# Side-chain requirements at a nanobody interface with glycine cleavage system protein H

The target was protein H of the glycine cleavage system from Bombilactobacillus, a member of a family of small lipoyl-carrying proteins. The site under study was a patch of β-strands and neighbouring loops. The binder was a 118-residue nanobody, numbered here sequentially rather than by an antibody scheme.

Target sequence: MADKTEEQYFWQEKLDNQHIRLGLNSAGQDEVGEVSFVDFPDDLKEVQAGDPIVSVEGAKSVTELESPIAGHVAKVNVDLLDHPEKINNDNHNDNWVIELY

Starting nanobody: QVQLVESGGGLVQPGGSLRLSCAASGFSLGGYIFNWYRQVPGQGLEWVTSIHPGGITRYADSVKGRFTVSRDNPKSTVSLQMNSLKPEDTGVYYCMAERIYSPDDDHWGQGTQVTVSS

Computed backbone of the complex, before any changes:
């Protein structure tokens, strides 16, 4: 259903320091298509499941993606602001979106 | 200039205790995650513990219950209390600061040697 869609679009990876990274898996990348613009909400400190964490713009539409989990924000991938195409690649070191703790 | 200096290492018998300090200069403690890593002989760097700006702490399973990380904002220090030390805890302990939220260079200290030997 629609509320399960966000969990189906994200990979989650636990880092050695127990932080959790989120990024778009292949299903999420297919849903958003070729991305030309990425933006993050201002003042992103703590999120609940369902809170917006990133907006992506493709050829047809702007999609606001929501966190599948709750957590405190450690980092966002600001490299995507200058290199939005990286969100579409296969390397988790490039395509991650947010890191929670 | 941003600097981190570790101190408090030494030689201790198994079961003993040490308290490490990380003195920070050139920035305020708010806005940074402070980490302790250790270099164990023959292995890579191992994450030990983190303290986040809001006071949330995390610990590696191997040290949980034995180590306690804390910070002293007036003294610009982060401390690591290490109790019930084991030979496996031997290594060079590094303090590392990383800026929360936005990208930044990680800031590393030069390390302090901890040796746990009977």
């Amino acid at each position: 259903m629609a509320d399960k869609t966000e969990e189906q679009y994200f990979w989650q990876e636990k880092l050695d320091n127990q932080h959790i990274r989120l990024g778009l898996n292949s299903a999420g990348q297919d849903e958003v298509g070729e991305v030309s613009f990425v933006d993050f909400p201002d003042d992103l400190k703590e999120v609940q499941a369902g809170d917006p964490i990133v907006s992506v713009e493709g050829a047809k539409s702007v999609t606001e993606l929501e966190s599948p989990i709750a957590g405190h924000v450690a980092k966002v991938n600001v490299d995507l602001l200058d290199h939005p195409e990286k969100i579409n690649n296969d390397n988790h070191n490039d395509n991650w979106v947010i890191e929670l703790y | 200039q941003v600097q981190l200096v570790e101190s408090g290492g030494g030689l201790v018998q198994p079961g003993g205790s040490l308290r490490l300090s990380c003195a920070a200069s050139g920035f305020s403690l708010g806005g940074y995650i402070f980490n302790w890593y250790r270099q164990v002989p023959g292995q890579g760097l191992e994450w030990v513990t983190s303290i986040h700006p809001g006071g949330i702490t995390r610990y590696a399973d191997s040290v949980k219950g034995r180590f306690t990380v804390s910070r002293d904002n007036p003294k610009s220090t982060v401390s690591l209390q290490m109790n019930s030390l084991k030979p496996e805890d031997t290594g060079v302990y590094y303090c590392m600061a990383e800026r929360i939220y936005s990208p930044d260079d990680d800031h590393w200290g030069q390390g302090t040697q901890v040796t746990v030997s009977s």

Every structure and binding outcome described here was computed, and none was measured.

In the starting model, the binder's CDR3 lay against a target strand. Binder Y101 formed backbone hydrogen bonds with target A74 and V76 and packed against L44, V73 and V76, while binder E98 made a salt bridge to target K75. In CDR2, H52 hydrogen-bonded to target H19, both H52 and I56 rested on target Y101, and the backbone of Y59 bonded to target Q18. Framework residue W47 covered target D16, N17 and Q18. Both chains thus had a tyrosine numbered 101.

Each round tested a mutation of the binder against the current lead, the best design up to that point.

## CDR3 along the target strand

In round 1, the S102I variant plainly beat the starting design on predicted affinity. The serine had made no steady contact, whereas the isoleucine packed against V78 in a target helix. Binder Y101 also gained contact with target K45, and binder P103 with target K75. A branched hydrocarbon suits a valine neighbour, so the gain probably came from burying more nonpolar surface. S102I was carried forward.

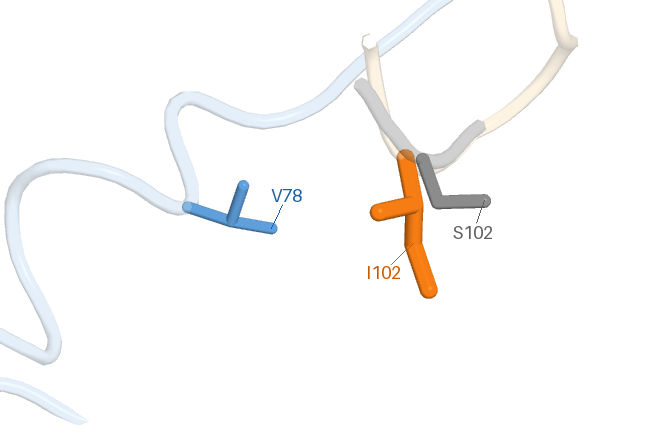
S102I beside target V78, with the old side chain in gray, the new one in orange and target residues in blue. Only one of the repeated predictions is pictured each time, with dashes for its possible hydrogen bonds; only those that persist from model to model count as bonds in the text.

For R99K in round 2, predicted binding was essentially flat, and the lead was unchanged. The arginine had grazed target K75, and the lysine grazed target A74. Elsewhere, binder I33 settled on A74, and binder Y101 exchanged its packing on target K45 for L44 and a hydrogen bond to the P41 backbone. Binder E98 lost its packing on K75. These shifts brought no evident net benefit.

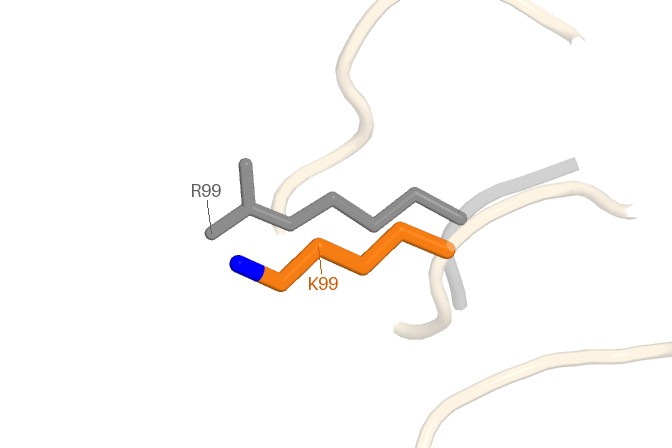
R99K, with no target residue close enough to be drawn.

Round 3 concerned Y101R, which severely hurt predicted binding. In the lead, this binder tyrosine packed against target K45 and V73 while its backbone paired with A74 and V76. With arginine, the complex could not be modelled reliably. A flexible, positive side chain may have been a poor substitute for a ring beside a valine and a lysine.

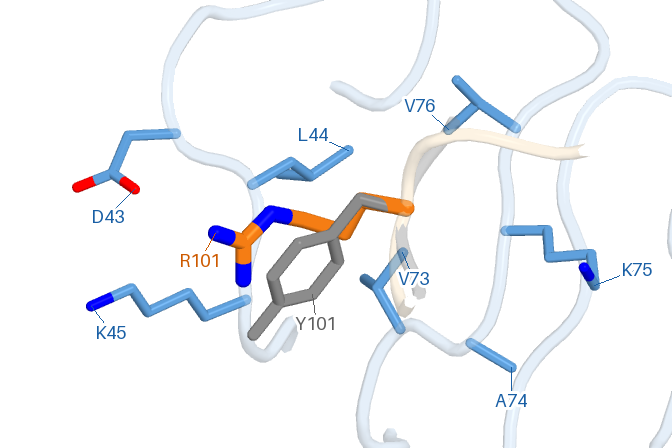
Y101R among target residues including L44, K45, V73 and V76.

Introduced in round 4, Y101S left the computed affinity heavily compromised, again without a dependable binding mode. Serine kept a hydroxyl group but was too short to cover target K45 and V73 as the ring had. It could in principle have made the same backbone hydrogen bonds, which suggested that strand pairing needed support from the side chain.

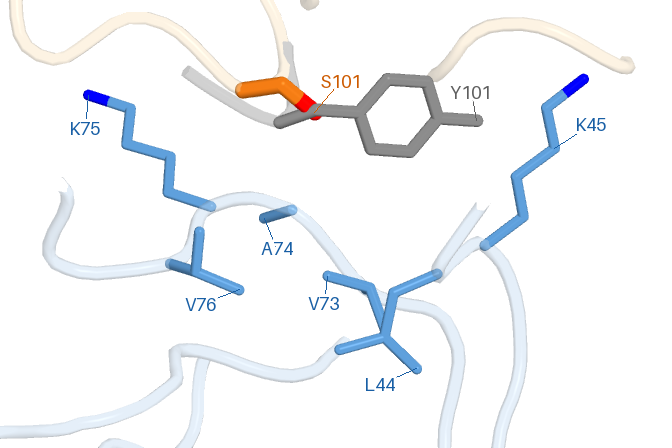
Y101S near target K45, V73, A74 and V76.

In round 5, the Y101K variant fell far behind the current lead on predicted affinity, and its placement on the target was uncertain. Lysine offered length but no flat face to lay against target V73 and the hydrocarbon stem of K45. Repulsion from K45 was possible, although charge could not account for the similar result with serine.

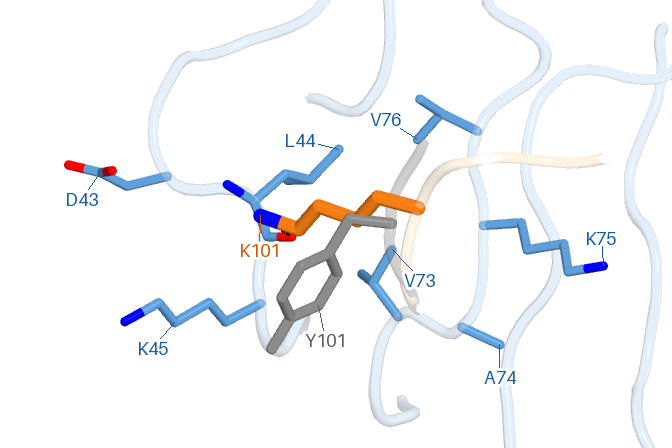
Y101K with target residues including D43, L44, K45 and V73.

## CDR2 over target H72 and Y101

For I56A in round 6, predicted binding was sharply down. The binder's isoleucine had packed against the rings of target H72 and Y101, and the alanine variant yielded no trustworthy complex. Cutting the side chain to a methyl group presumably removed the bulk needed to reach both rings.

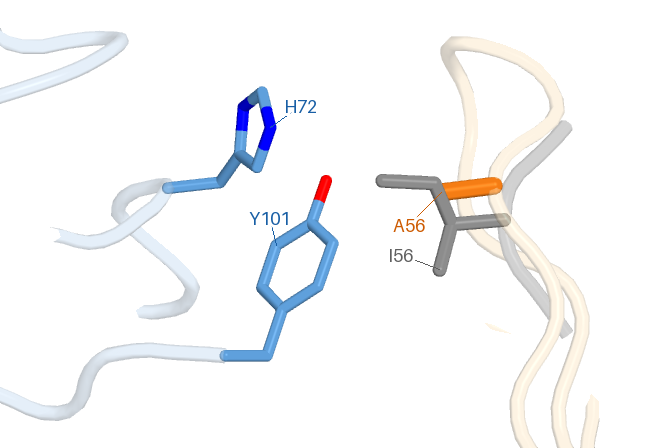
I56A facing target H72 and Y101.

Round 7 tested I56P, which also did great harm to predicted binding and left the docking unresolved. Proline is largely nonpolar, but its side chain folds back onto the backbone and may also have distorted the loop. The simplest reading of both substitutions was that target H72 and Y101 called for a projecting hydrophobic group.

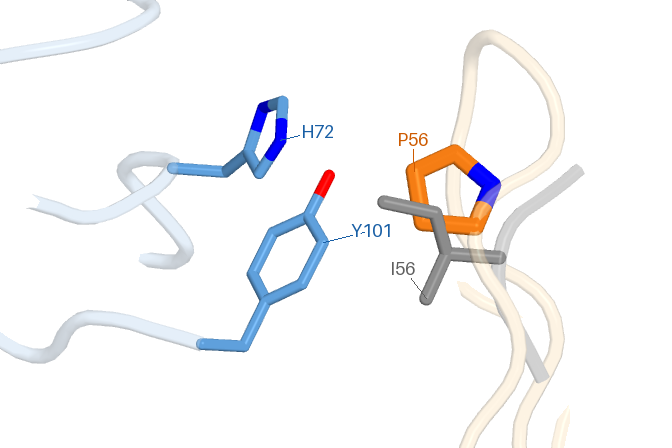
I56P beside target H72 and Y101.

## The binder surface around target V73 and A74

Placed in the binder in round 8, Y101H greatly reduced the expected affinity, and no convincing arrangement of the two proteins emerged. Histidine is aromatic, but its ring is smaller and more polar than that of tyrosine. Aromatic character alone was apparently insufficient to replace the packing on target K45 and V73.

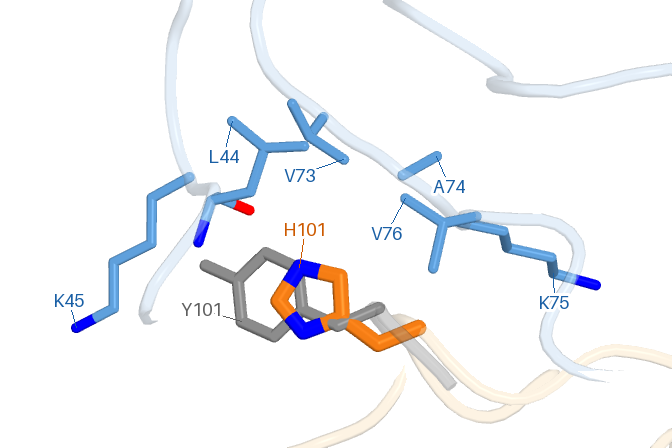
Y101H near target L44, K45, V73 and V76.

In round 9, the Y101M variant lost to the current lead by a wide margin on predicted affinity. Methionine supplied a hydrophobic chain for the site beside target V73, yet its complex was also too uncertain to interpret. Together, the substitutions suggested that this site favored the broad, rigid shape of tyrosine. They did not reveal whether its hydroxyl mattered.

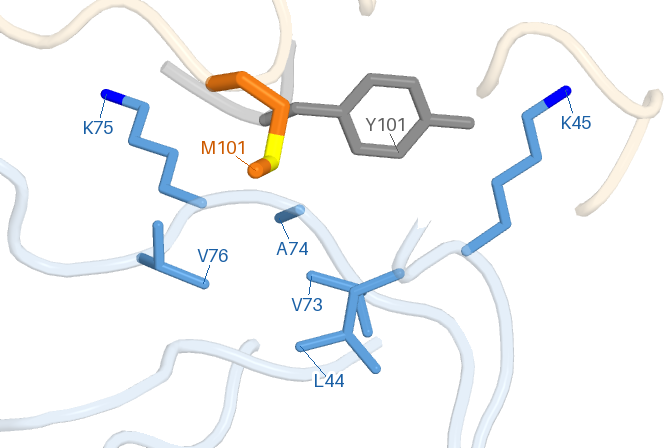
Y101M alongside target K45, V73, A74 and V76.

For I33V in round 10, predicted binding was steeply down, with no reliable model of the bound state. This CDR1 isoleucine had only brushed target H19 and A74, so its contacts did not explain the cost of removing one carbon. It may have supported the adjacent binding loops. After these rounds, the lead still carried only S102I.

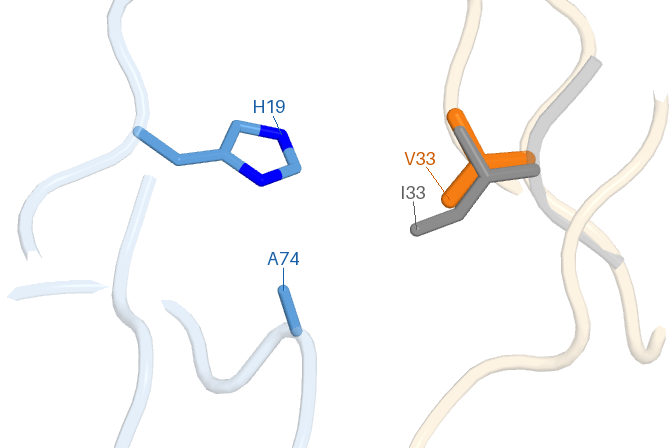
I33V near target H19 and A74.

## The target Q18 edge and the K75 flank

Round 11 examined R58L in CDR2, which plainly helped predicted binding. The arginine had made only glancing contact with target N17, Q18 and Y101. The leucine packed against Q18, and binder Y101 regained contact with target L44. Although glutamine has a polar tip, its stem offers nonpolar surface, which a compact hydrophobic residue probably covered better than a long, charged one. R58L joined S102I in the lead.

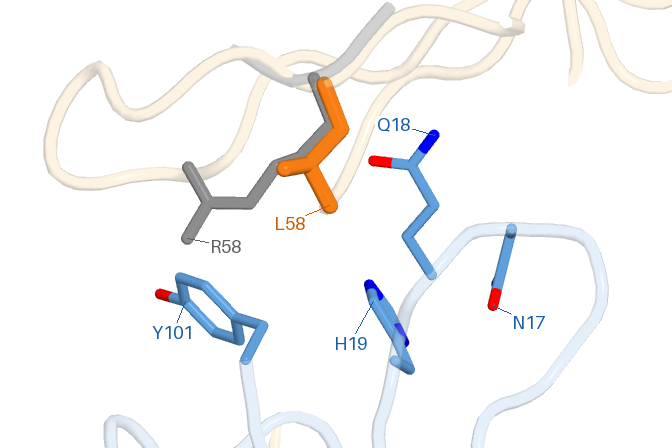
R58L among target N17, Q18, H19 and Y101.

Introduced into this new lead in round 12, R99K conserved the computed affinity and was not adopted. Arginine and lysine each just reached target A74, consistent with a peripheral position. Binder H52 lost its packing against target H19 without apparent cost.

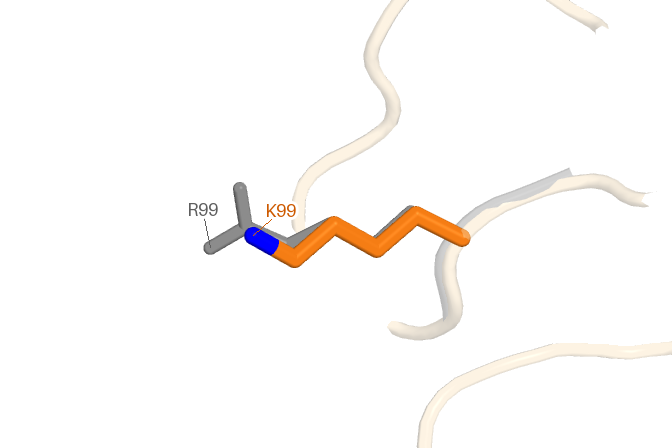
R99K, shown without target residues because none lay close enough.

In round 13, the E98D variant roughly tied with the current lead on predicted affinity. The shorter aspartate preserved the salt bridge to target K75, while binder H52 again lost its packing on target H19. The flexible lysine could presumably meet a carboxylate at either distance. The lead retained E98.

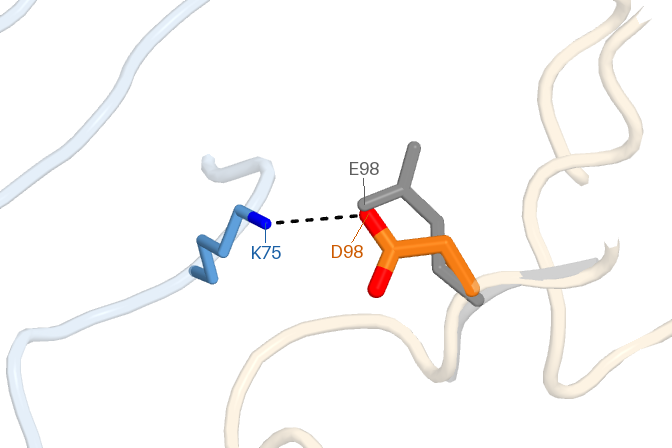
E98D opposite target K75.

For L58Q in round 14, predicted binding was plainly down, so leucine stayed. The glutamine still packed on target Q18; binder W47 gained contact with target D16, and binder H52 lost its packing on H19. That loss had also occurred in neutral rounds and was an unlikely cause. Because leucine outperformed both arginine and glutamine, the likelier explanation was a preference for nonpolar surface at position 58.

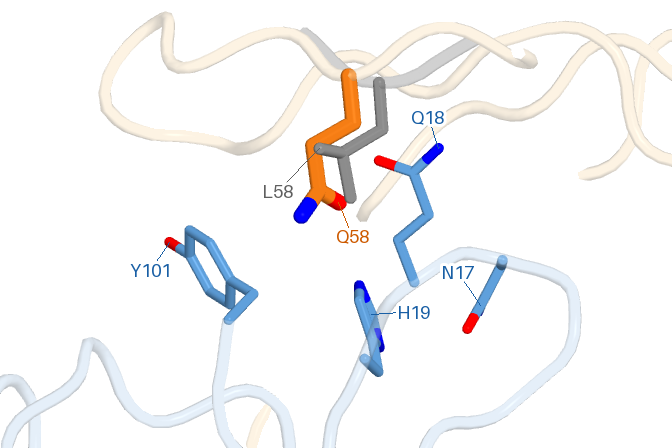
L58Q with target N17, Q18, H19 and Y101.

Round 15 turned to Y59L, which did not appreciably change predicted binding and was not retained. Leucine made the same hydrogen bond to target Q18 as tyrosine had. That bond used the binder's backbone, which probably explained why the ring was dispensable.

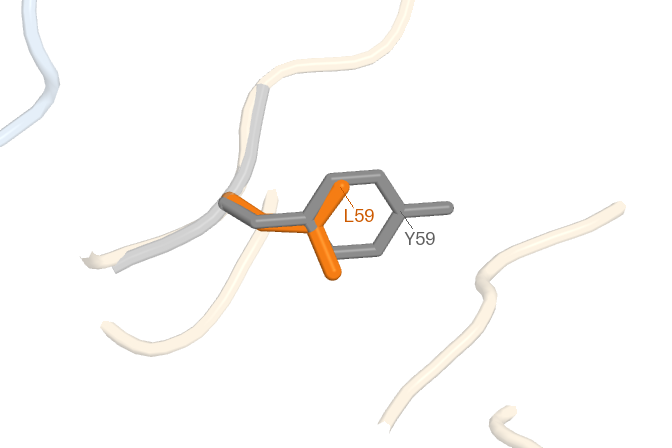
Y59L, with no target residue near enough to appear.

## The loops around target Y101 and A74

Introduced into CDR2 in round 16, G54D plainly improved the computed affinity. The glycine had made no persistent contact, whereas the aspartate both packed against target Y101 and hydrogen-bonded to it. A carboxylate is a good hydrogen-bond acceptor, and this added attachment beside I56 probably accounted for the gain. It came despite the loss of packing between binder H52 and target H19. G54D was carried forward with S102I and R58L.

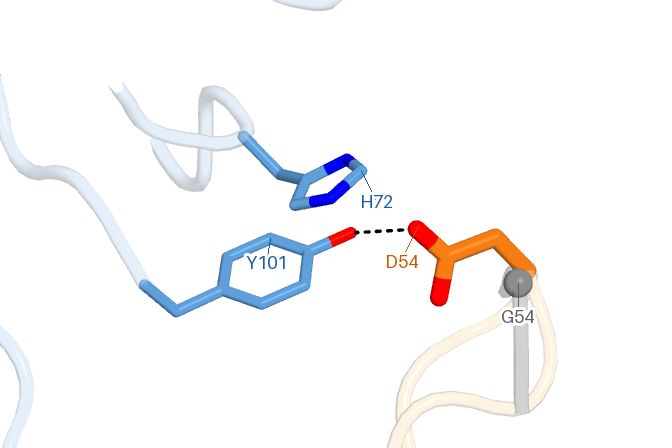
G54D beside target H72 and Y101.

In round 17, the G30S variant was about level with the current lead on predicted affinity. Neither glycine nor serine at this CDR1 position made steady contact with the target, so the added hydroxyl had no apparent partner there. The glycine was kept.

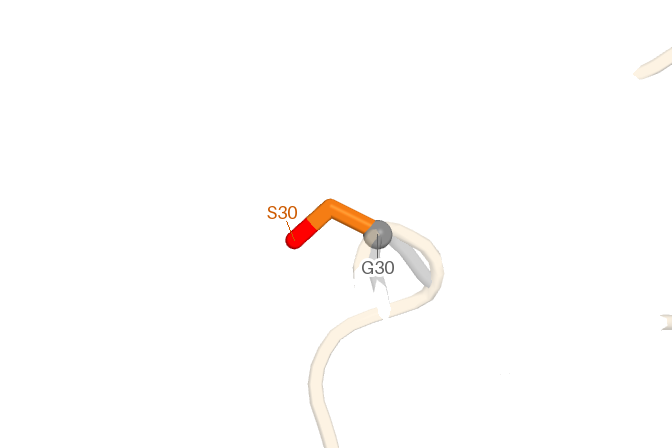
G30S, with no target residue within drawing range.

For I100S in round 18, predicted binding was plainly down, and the mutation was discarded. The isoleucine had packed on target A74, whereas the serine hydrogen-bonded to its backbone. Binder Y101 gained a bond to the target L44 backbone but lost its strand pairing with A74 and V76, and binder I102 left target V78. The isoleucine therefore appeared to hold CDR3 in position, and the new polar contacts did not compensate for its removal.

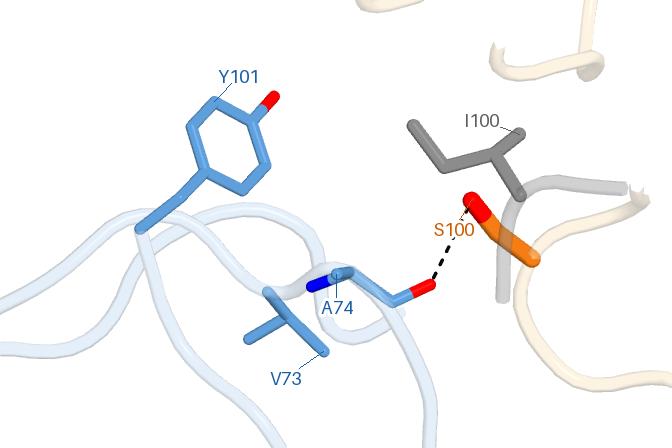
I100S near target V73, A74 and Y101.

Round 19 revisited R99K, which made no clear difference to predicted binding. The arginine lightly touched target K75, and the lysine had no steady contact. The two basic residues again seemed interchangeable at this margin of the interface, and R99 remained.

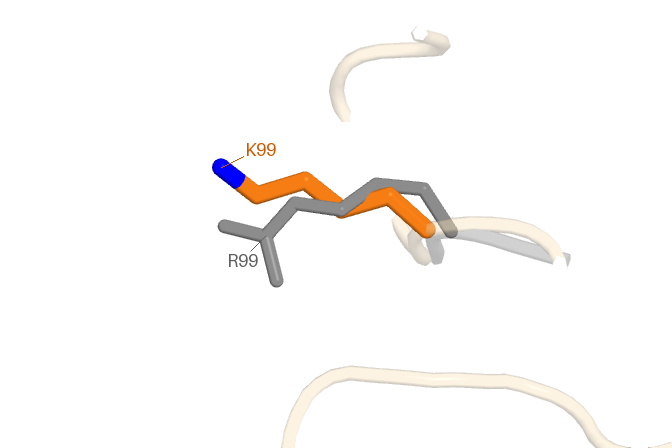
R99K, drawn alone because no target residue was sufficiently close.

## The assembled interface

The best design overall was S102I+R58L+G54D. Its predicted binding was far better than that of the starting nanobody, and its interface was modelled with confidence.

Final sequence: QVQLVESGGGLVQPGGSLRLSCAASGFSLGGYIFNWYRQVPGQGLEWVTSIHPDGITLYADSVKGRFTVSRDNPKSTVSLQMNSLKPEDTGVYYCMAERIYIPDDDHWGQGTQVTVSS

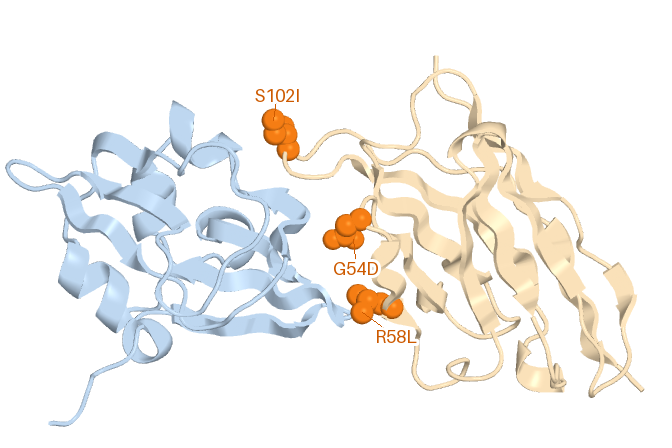
The whole final complex, with the target in pale blue, the binder in pale orange and the side chains that differ from the start as orange spheres.

The predictions favored a binder that gripped this target through both CDR3 and CDR2. In CDR3, they favored tyrosine at 101, packed on target K45 and V73 with its backbone paired to A74 and V76. Hydrophobic neighbours suited either side: I100 over target A74, and I102, together with P103, against V78. Either acidic residue at binder position 98 served target K75.

In CDR2, the models favored isoleucine at 56 against target H72 and Y101, aspartate at 54 as a hydrogen-bond partner for that tyrosine, and leucine at 58 near Q18. The leucine's packing was not a steady feature of the final model, so its role was less certain. Binder H52 kept its hydrogen bond to target H19, and W47 its packing on N17 and Q18, but neither was mutated. Positions 30, 59 and 99 tolerated the substitutions tried.

The predictions argued most strongly against replacing binder Y101 with basic, smaller or flexible residues, shortening I56, or trimming I33, which packed on target A74 in the final model. They also disfavored polar replacements for L58 and I100, even where these kept a contact or added a hydrogen bond.